# Mutations in an antibody Fv against a Fusobacterium transcriptional regulator

The target was a transcriptional regulator from Fusobacterium: MEQIILKNQTSILTAEEVASICKVKIGKAYQIIRVLNKELEKKGFLTLRGRVNREYLLERLGLKESA

The starting Fv (numbered sequentially along each chain, with H: and L: marking its residues and target residues left unprefixed): VH: QVQLVQSGAEVKKPGASVKVSCKGSGYDIEIIIIHWVRQAPGQRLEWIGEILAVLDMTKYNQKFKGRVTLTVDISASTAYMELSSLRSEDTAVYYCARPDVEDSPPALGIWGQGTLVTVSS VL: DVVMTQSPLSLPVTPGEPASISCRSSQSLVDSDGKTRLNWYLQKPGQSPQLLIYGASNRASGVPDRFSGSGSGTDFTLKISRVEAEDVGVYYCMQDFQKPRTFGQGTKVEIK

Nothing here was measured: the structures were predicted, and the effect of each mutation was inferred from the computed interface.

Round 1. In the H:D28S variant, the predicted interaction with the target was preserved. The aspartate, in CDR-H1, had only grazed Q31 and V35, and the serine found no lasting partner. Nearby, H:Y27 gained a hydrogen bond to E39 and H:I31 settled against I32, without any net benefit. The position looked peripheral, and the starting design was kept.

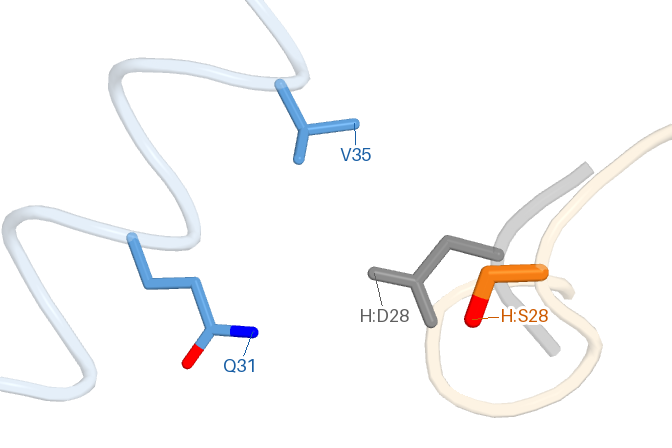
H:D28S beside Q31 and V35, with the old side chain in gray, the new one in orange and target residues in blue. Here and below, any dashes link polar atoms that lie close in one sampled model; the description keeps to bonds found in a majority of the models.

Round 2. With H:L52M, the modelled interface was likely worse than that of the starting design. This CDR-H2 leucine had rested against L61, on a target helix. The variant could not be placed with confidence, so its contacts were unknown, but a flexible methionine may have fitted that hydrophobic spot less well than a compact, branched leucine. The leucine stayed.

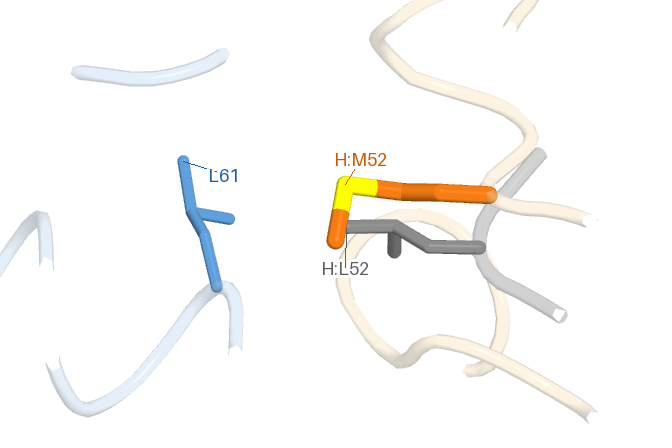
H:L52M next to target residue L61.

Round 3. Against the starting design, H:V101D likely lost on predicted binding. The valine, in CDR-H3, had lain against E39 and R60 and made a backbone hydrogen bond with K43. No reliable arrangement emerged for the variant. I suspected that a carboxylate gave up the nonpolar packing and sat too near E39, whatever attraction R60 offered. The mutation was dropped.

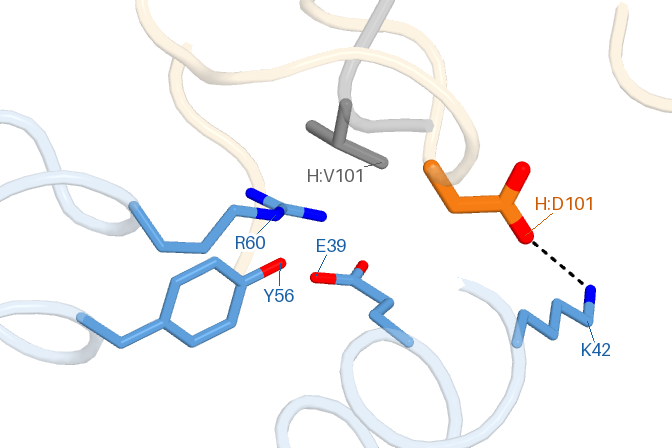
H:V101D among target residues E39, K42, Y56 and R60.

Round 4. Under L:D31S, the predicted affinity moved upward. The CDR-L1 aspartate had just brushed S66, and the serine made no consistent contact, so the contacts did not explain the gain. Removing a negative charge in the neighbourhood of E65 might have helped, though that was conjecture. This variant became the best design so far.

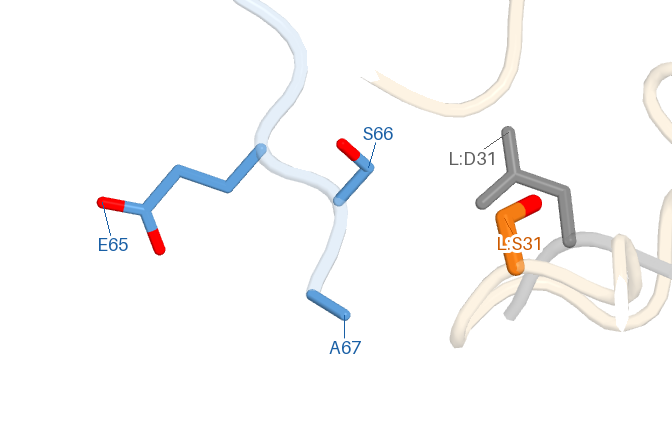
L:D31S beside target residues E65, S66 and A67.

Round 5. When H:V54N was added, the computed interaction was greatly weakened. The CDR-H2 valine had nestled against K28 and I32, where the lysine's aliphatic stem and the isoleucine could offer a nonpolar surface. The variant had no trustworthy binding geometry, but a polar amide would plausibly have shed water there without getting hydrogen bonds in return. The valine was retained.

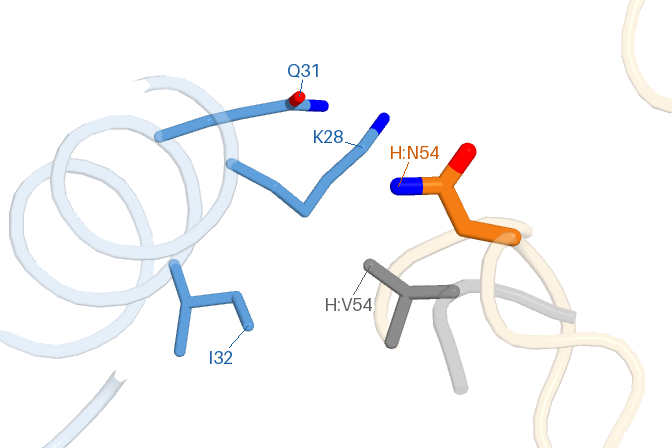
H:V54N laid onto the earlier design's pose, with target residues K28, Q31 and I32.

Round 6. The predicted interface for L:D33N was likely as good as that of the best design so far. This CDR-L1 aspartate had packed against K64 and formed a salt bridge with it, while lying close to the like charge of E59. The asparagine merely skimmed E55, and L:R37 was no longer near the positive K64. A lost attraction and relieved repulsions may have cancelled. The mutation was not adopted.

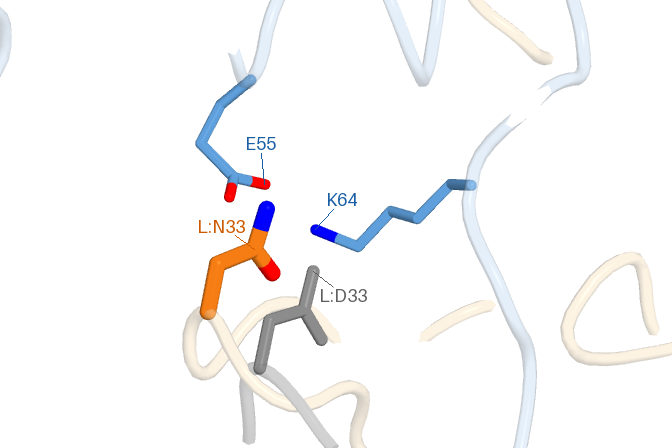
L:D33N with target residues E55 and K64.

Round 7. Compared with the best design so far, H:L52K likely lost on modelled binding. The lysine gave up the leucine's contact with L61, instead lying against G62 and hydrogen bonding to its backbone. H:P105 picked up E59, but the H:E102 salt bridge to K42 and the packing of L:D33 against K64 both went. Taken with the methionine result, this suggested that leucine's shape mattered as well as its hydrophobicity, and it remained in place.

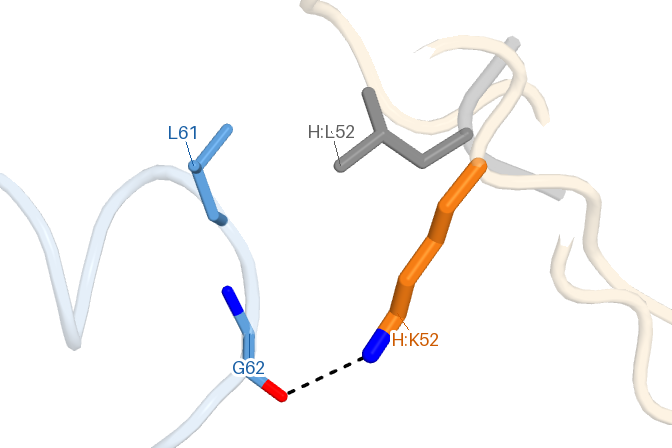
H:L52K beside target residues L61 and G62.

Round 8. With H:V101E, the expected affinity fell steeply. The valine's contacts with E39, R60 and K43 could not be followed into the variant, whose placement was too uncertain. Both acids had now done badly here, so extra reach was no remedy, and the likeliest reading was that a negative charge was unwelcome in a packed site beside E39. The valine was kept.

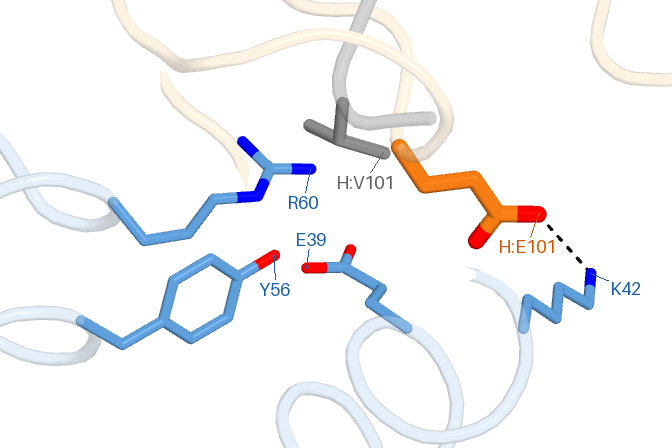
H:V101E among target residues E39, K42, Y56 and R60.

Round 9. In the L:F97Q variant, the modelled interaction held steady. The CDR-L3 phenylalanine had leaned on S66 and shared a backbone hydrogen bond with it. Glutamine kept the bond and lost the packing, while H:I31 gained a contact with L36. The ring therefore seemed to contribute little near the end of the target chain. The best design so far was unchanged.

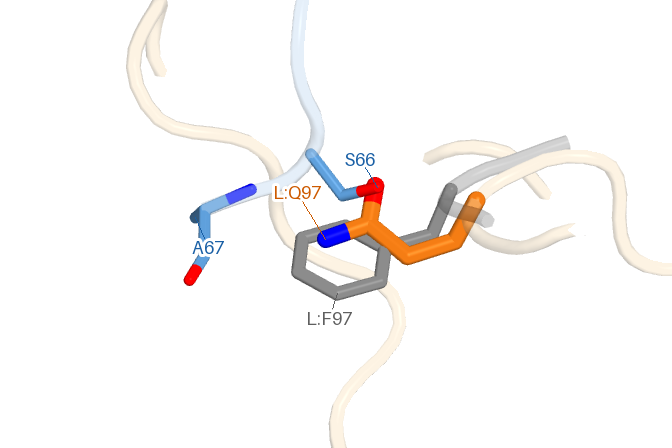
L:F97Q next to target residues S66 and A67.

Round 10. For L:R37Y, the computed interface was likely on a par with that of the best design so far. The CDR-L1 arginine had formed a salt bridge with E59 but also sat near the like charge of K64, whereas tyrosine made only a glancing contact with K64. H:S104 gained a hydrogen bond to E59, and H:E102 lost its bridge to K42. These exchanges appeared to balance, and the tyrosine was not carried forward.

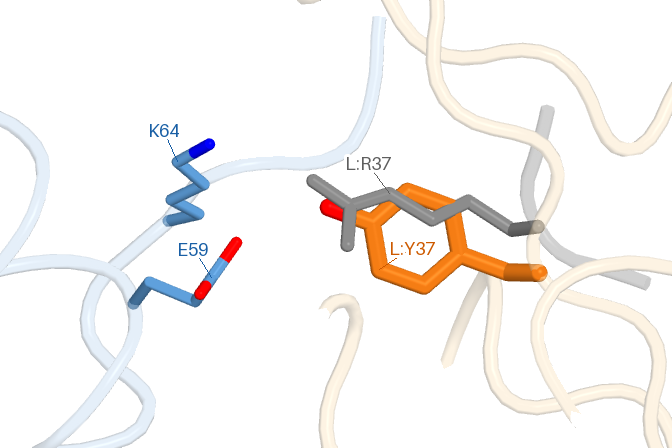
L:R37Y with target residues E59 and K64.

Round 11. Against the best design so far, L:R37L likely tied on predicted binding. Leucine had no persistent contact with the target, so the attraction to E59 and the repulsion from K64 were both gone, and L:D33 also stopped packing against K64. With two quite different replacements tolerated, the arginine's salt bridge seemed worth little overall in this patch of mixed charge. The arginine stayed by default.

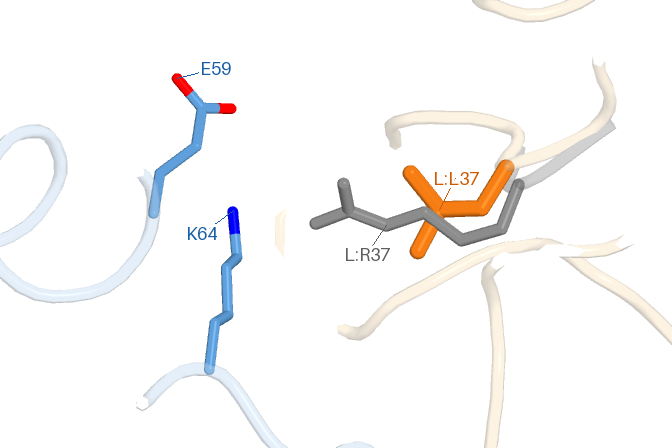
L:R37L with target residues E59 and K64.

Round 12. Under H:E102R, the modelled affinity rose. This charge reversal in CDR-H3 traded a salt bridge with K42 for a marginal contact with K43. Along the loop, H:D103 gained a backbone hydrogen bond with K43, H:S104 also hydrogen bonded to that lysine, and H:P105 replaced H:P106 against E59. The benefit probably came from how the loop sat, since the arginine itself touched so little. H:E102R + L:D31S became the best design so far.

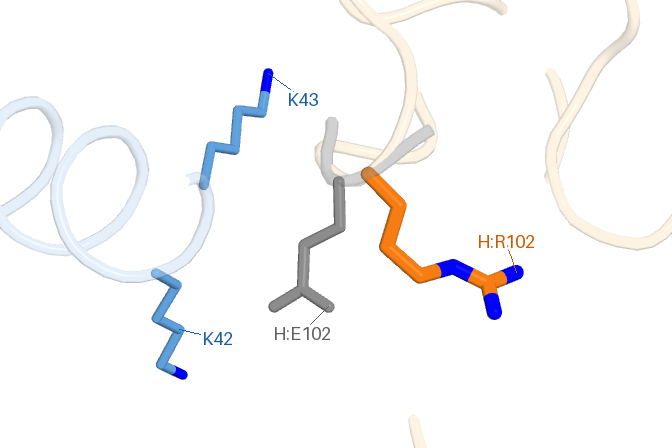
H:E102R beside target residues K42 and K43.

Round 13. When L:D33N was tried on this new background, the predicted interaction was weakened. The aspartate, now near both E55 and E59, had still held K64 through packing and a salt bridge. The asparagine turned to E55, lying against it and forming a hydrogen bond. L:K35 gained a salt bridge with E59 and H:P105 met Y56 and R60, but H:V101 lost its packing with R60, H:S104 its bond to K43, and H:P106 its contact with Y56. That disturbance of CDR-H3 may explain why a mutation that was neutral in round 6 carried a cost here. The aspartate was retained.

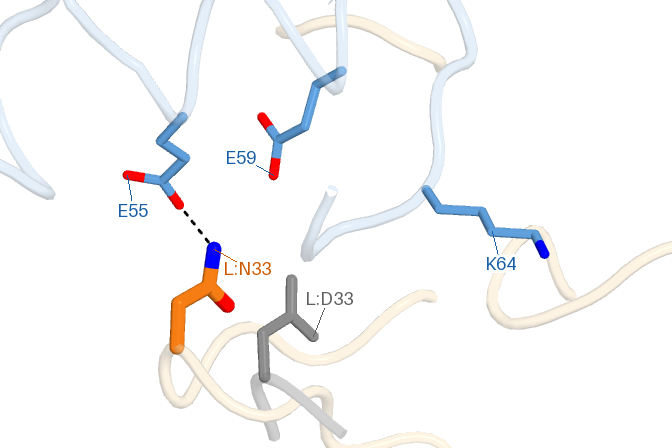
L:D33N among target residues E55, E59 and K64.

Round 14. With H:I31Y, the predicted interface was likely far better than that of the best design so far. The CDR-H1 isoleucine had covered Q31, I32 and V35 on a helix face and made a backbone hydrogen bond with R60. Tyrosine kept the I32, V35 and R60 contacts and hydrogen bonded to Q31, as H:E30 lost its own bond to that residue. L:R37 also ceased to lie close to K64. A broad ring with a polar tip plausibly suited this nonpolar patch edged by a glutamine, and the mutation was carried forward.

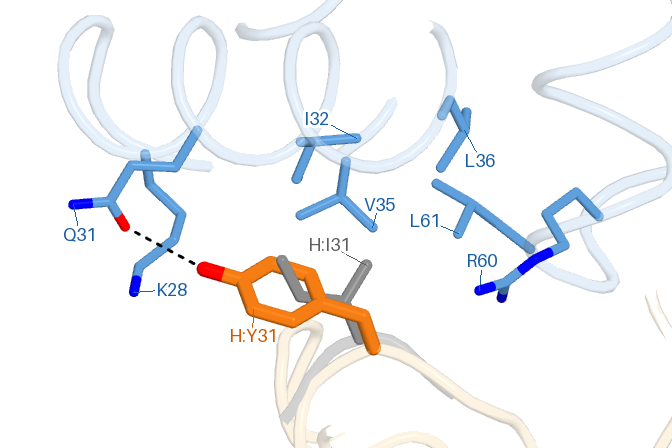
H:I31Y among target residues K28, Q31, I32, V35, L36, R60 and L61.

Round 15. Set against the best design so far, the reversion H:R102E likely tied on computed binding. Glutamate recovered the K42 salt bridge in place of the arginine's faint touch on K43, and H:P106 returned to E59. In exchange, the H:Y31 bond to Q31, the H:D103 backbone bond to K43 and the packing of H:V101 against E39 were lost, while like charges drew together again, L:D33 with E59 and L:R37 with K64. The arginine's advantage thus seemed to depend on background, and the tyrosine's benefit probably did not rest on its Q31 bond alone. The arginine was left in place.

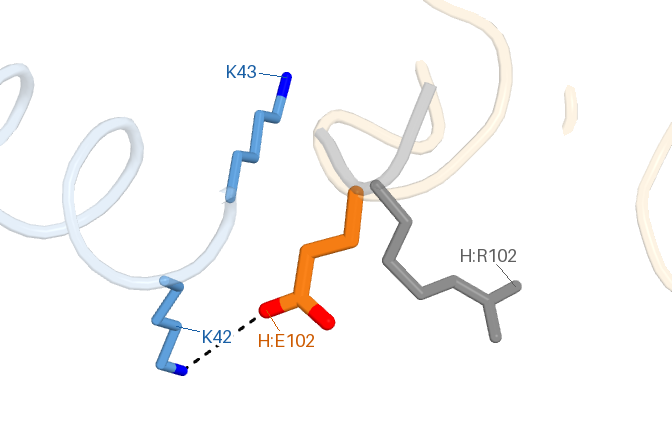
H:R102E beside target residues K42 and K43.

The top-ranked design was H:I31Y + H:E102R + L:D31S, which had a confidently modelled interface and was predicted to bind far better than the start: VH: QVQLVQSGAEVKKPGASVKVSCKGSGYDIEYIIIHWVRQAPGQRLEWIGEILAVLDMTKYNQKFKGRVTLTVDISASTAYMELSSLRSEDTAVYYCARPDVRDSPPALGIWGQGTLVTVSS VL: DVVMTQSPLSLPVTPGEPASISCRSSQSLVSSDGKTRLNWYLQKPGQSPQLLIYGASNRASGVPDRFSGSGSGTDFTLKISRVEAEDVGVYYCMQDFQKPRTFGQGTKVEIK

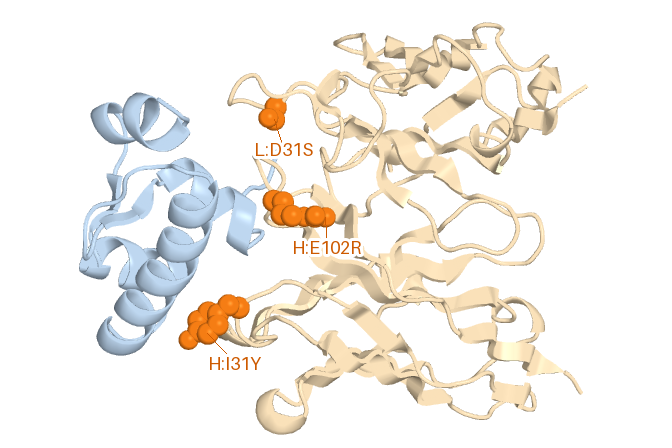
The whole final complex, with the target in pale blue, the binder in pale orange and the side chains of H:Y31, H:R102 and L:S31 as orange spheres.

Overall, the predictions favored well-shaped, largely nonpolar packing by the heavy chain against the target's helices. They preferred tyrosine at H:31 over Q31, I32 and V35, leucine at H:52 against L61, valine at H:54 against K28 and I32, and valine at H:101 against E39 and R60. The substitutions to avoid were an acid at H:101, asparagine at H:54, and the long, flexible methionine or lysine at H:52. The salt bridge from H:E30 to K28 and the contacts of H:I33, H:L55 and H:M57 with the patch formed by C22, L61 and L63 also belonged to the modelled interface, but those positions were never varied.

Around that core, the predictions favored serine over aspartate at L:31 and tolerated the replacements tried at H:28, L:37 and L:97. Aspartate was the safer choice at L:33, facing K64, and arginine at H:102 matched or beat glutamate depending on the background. A salt bridge alone was a poor guide to predicted binding on this target, so charged positions were best judged together with their neighbours.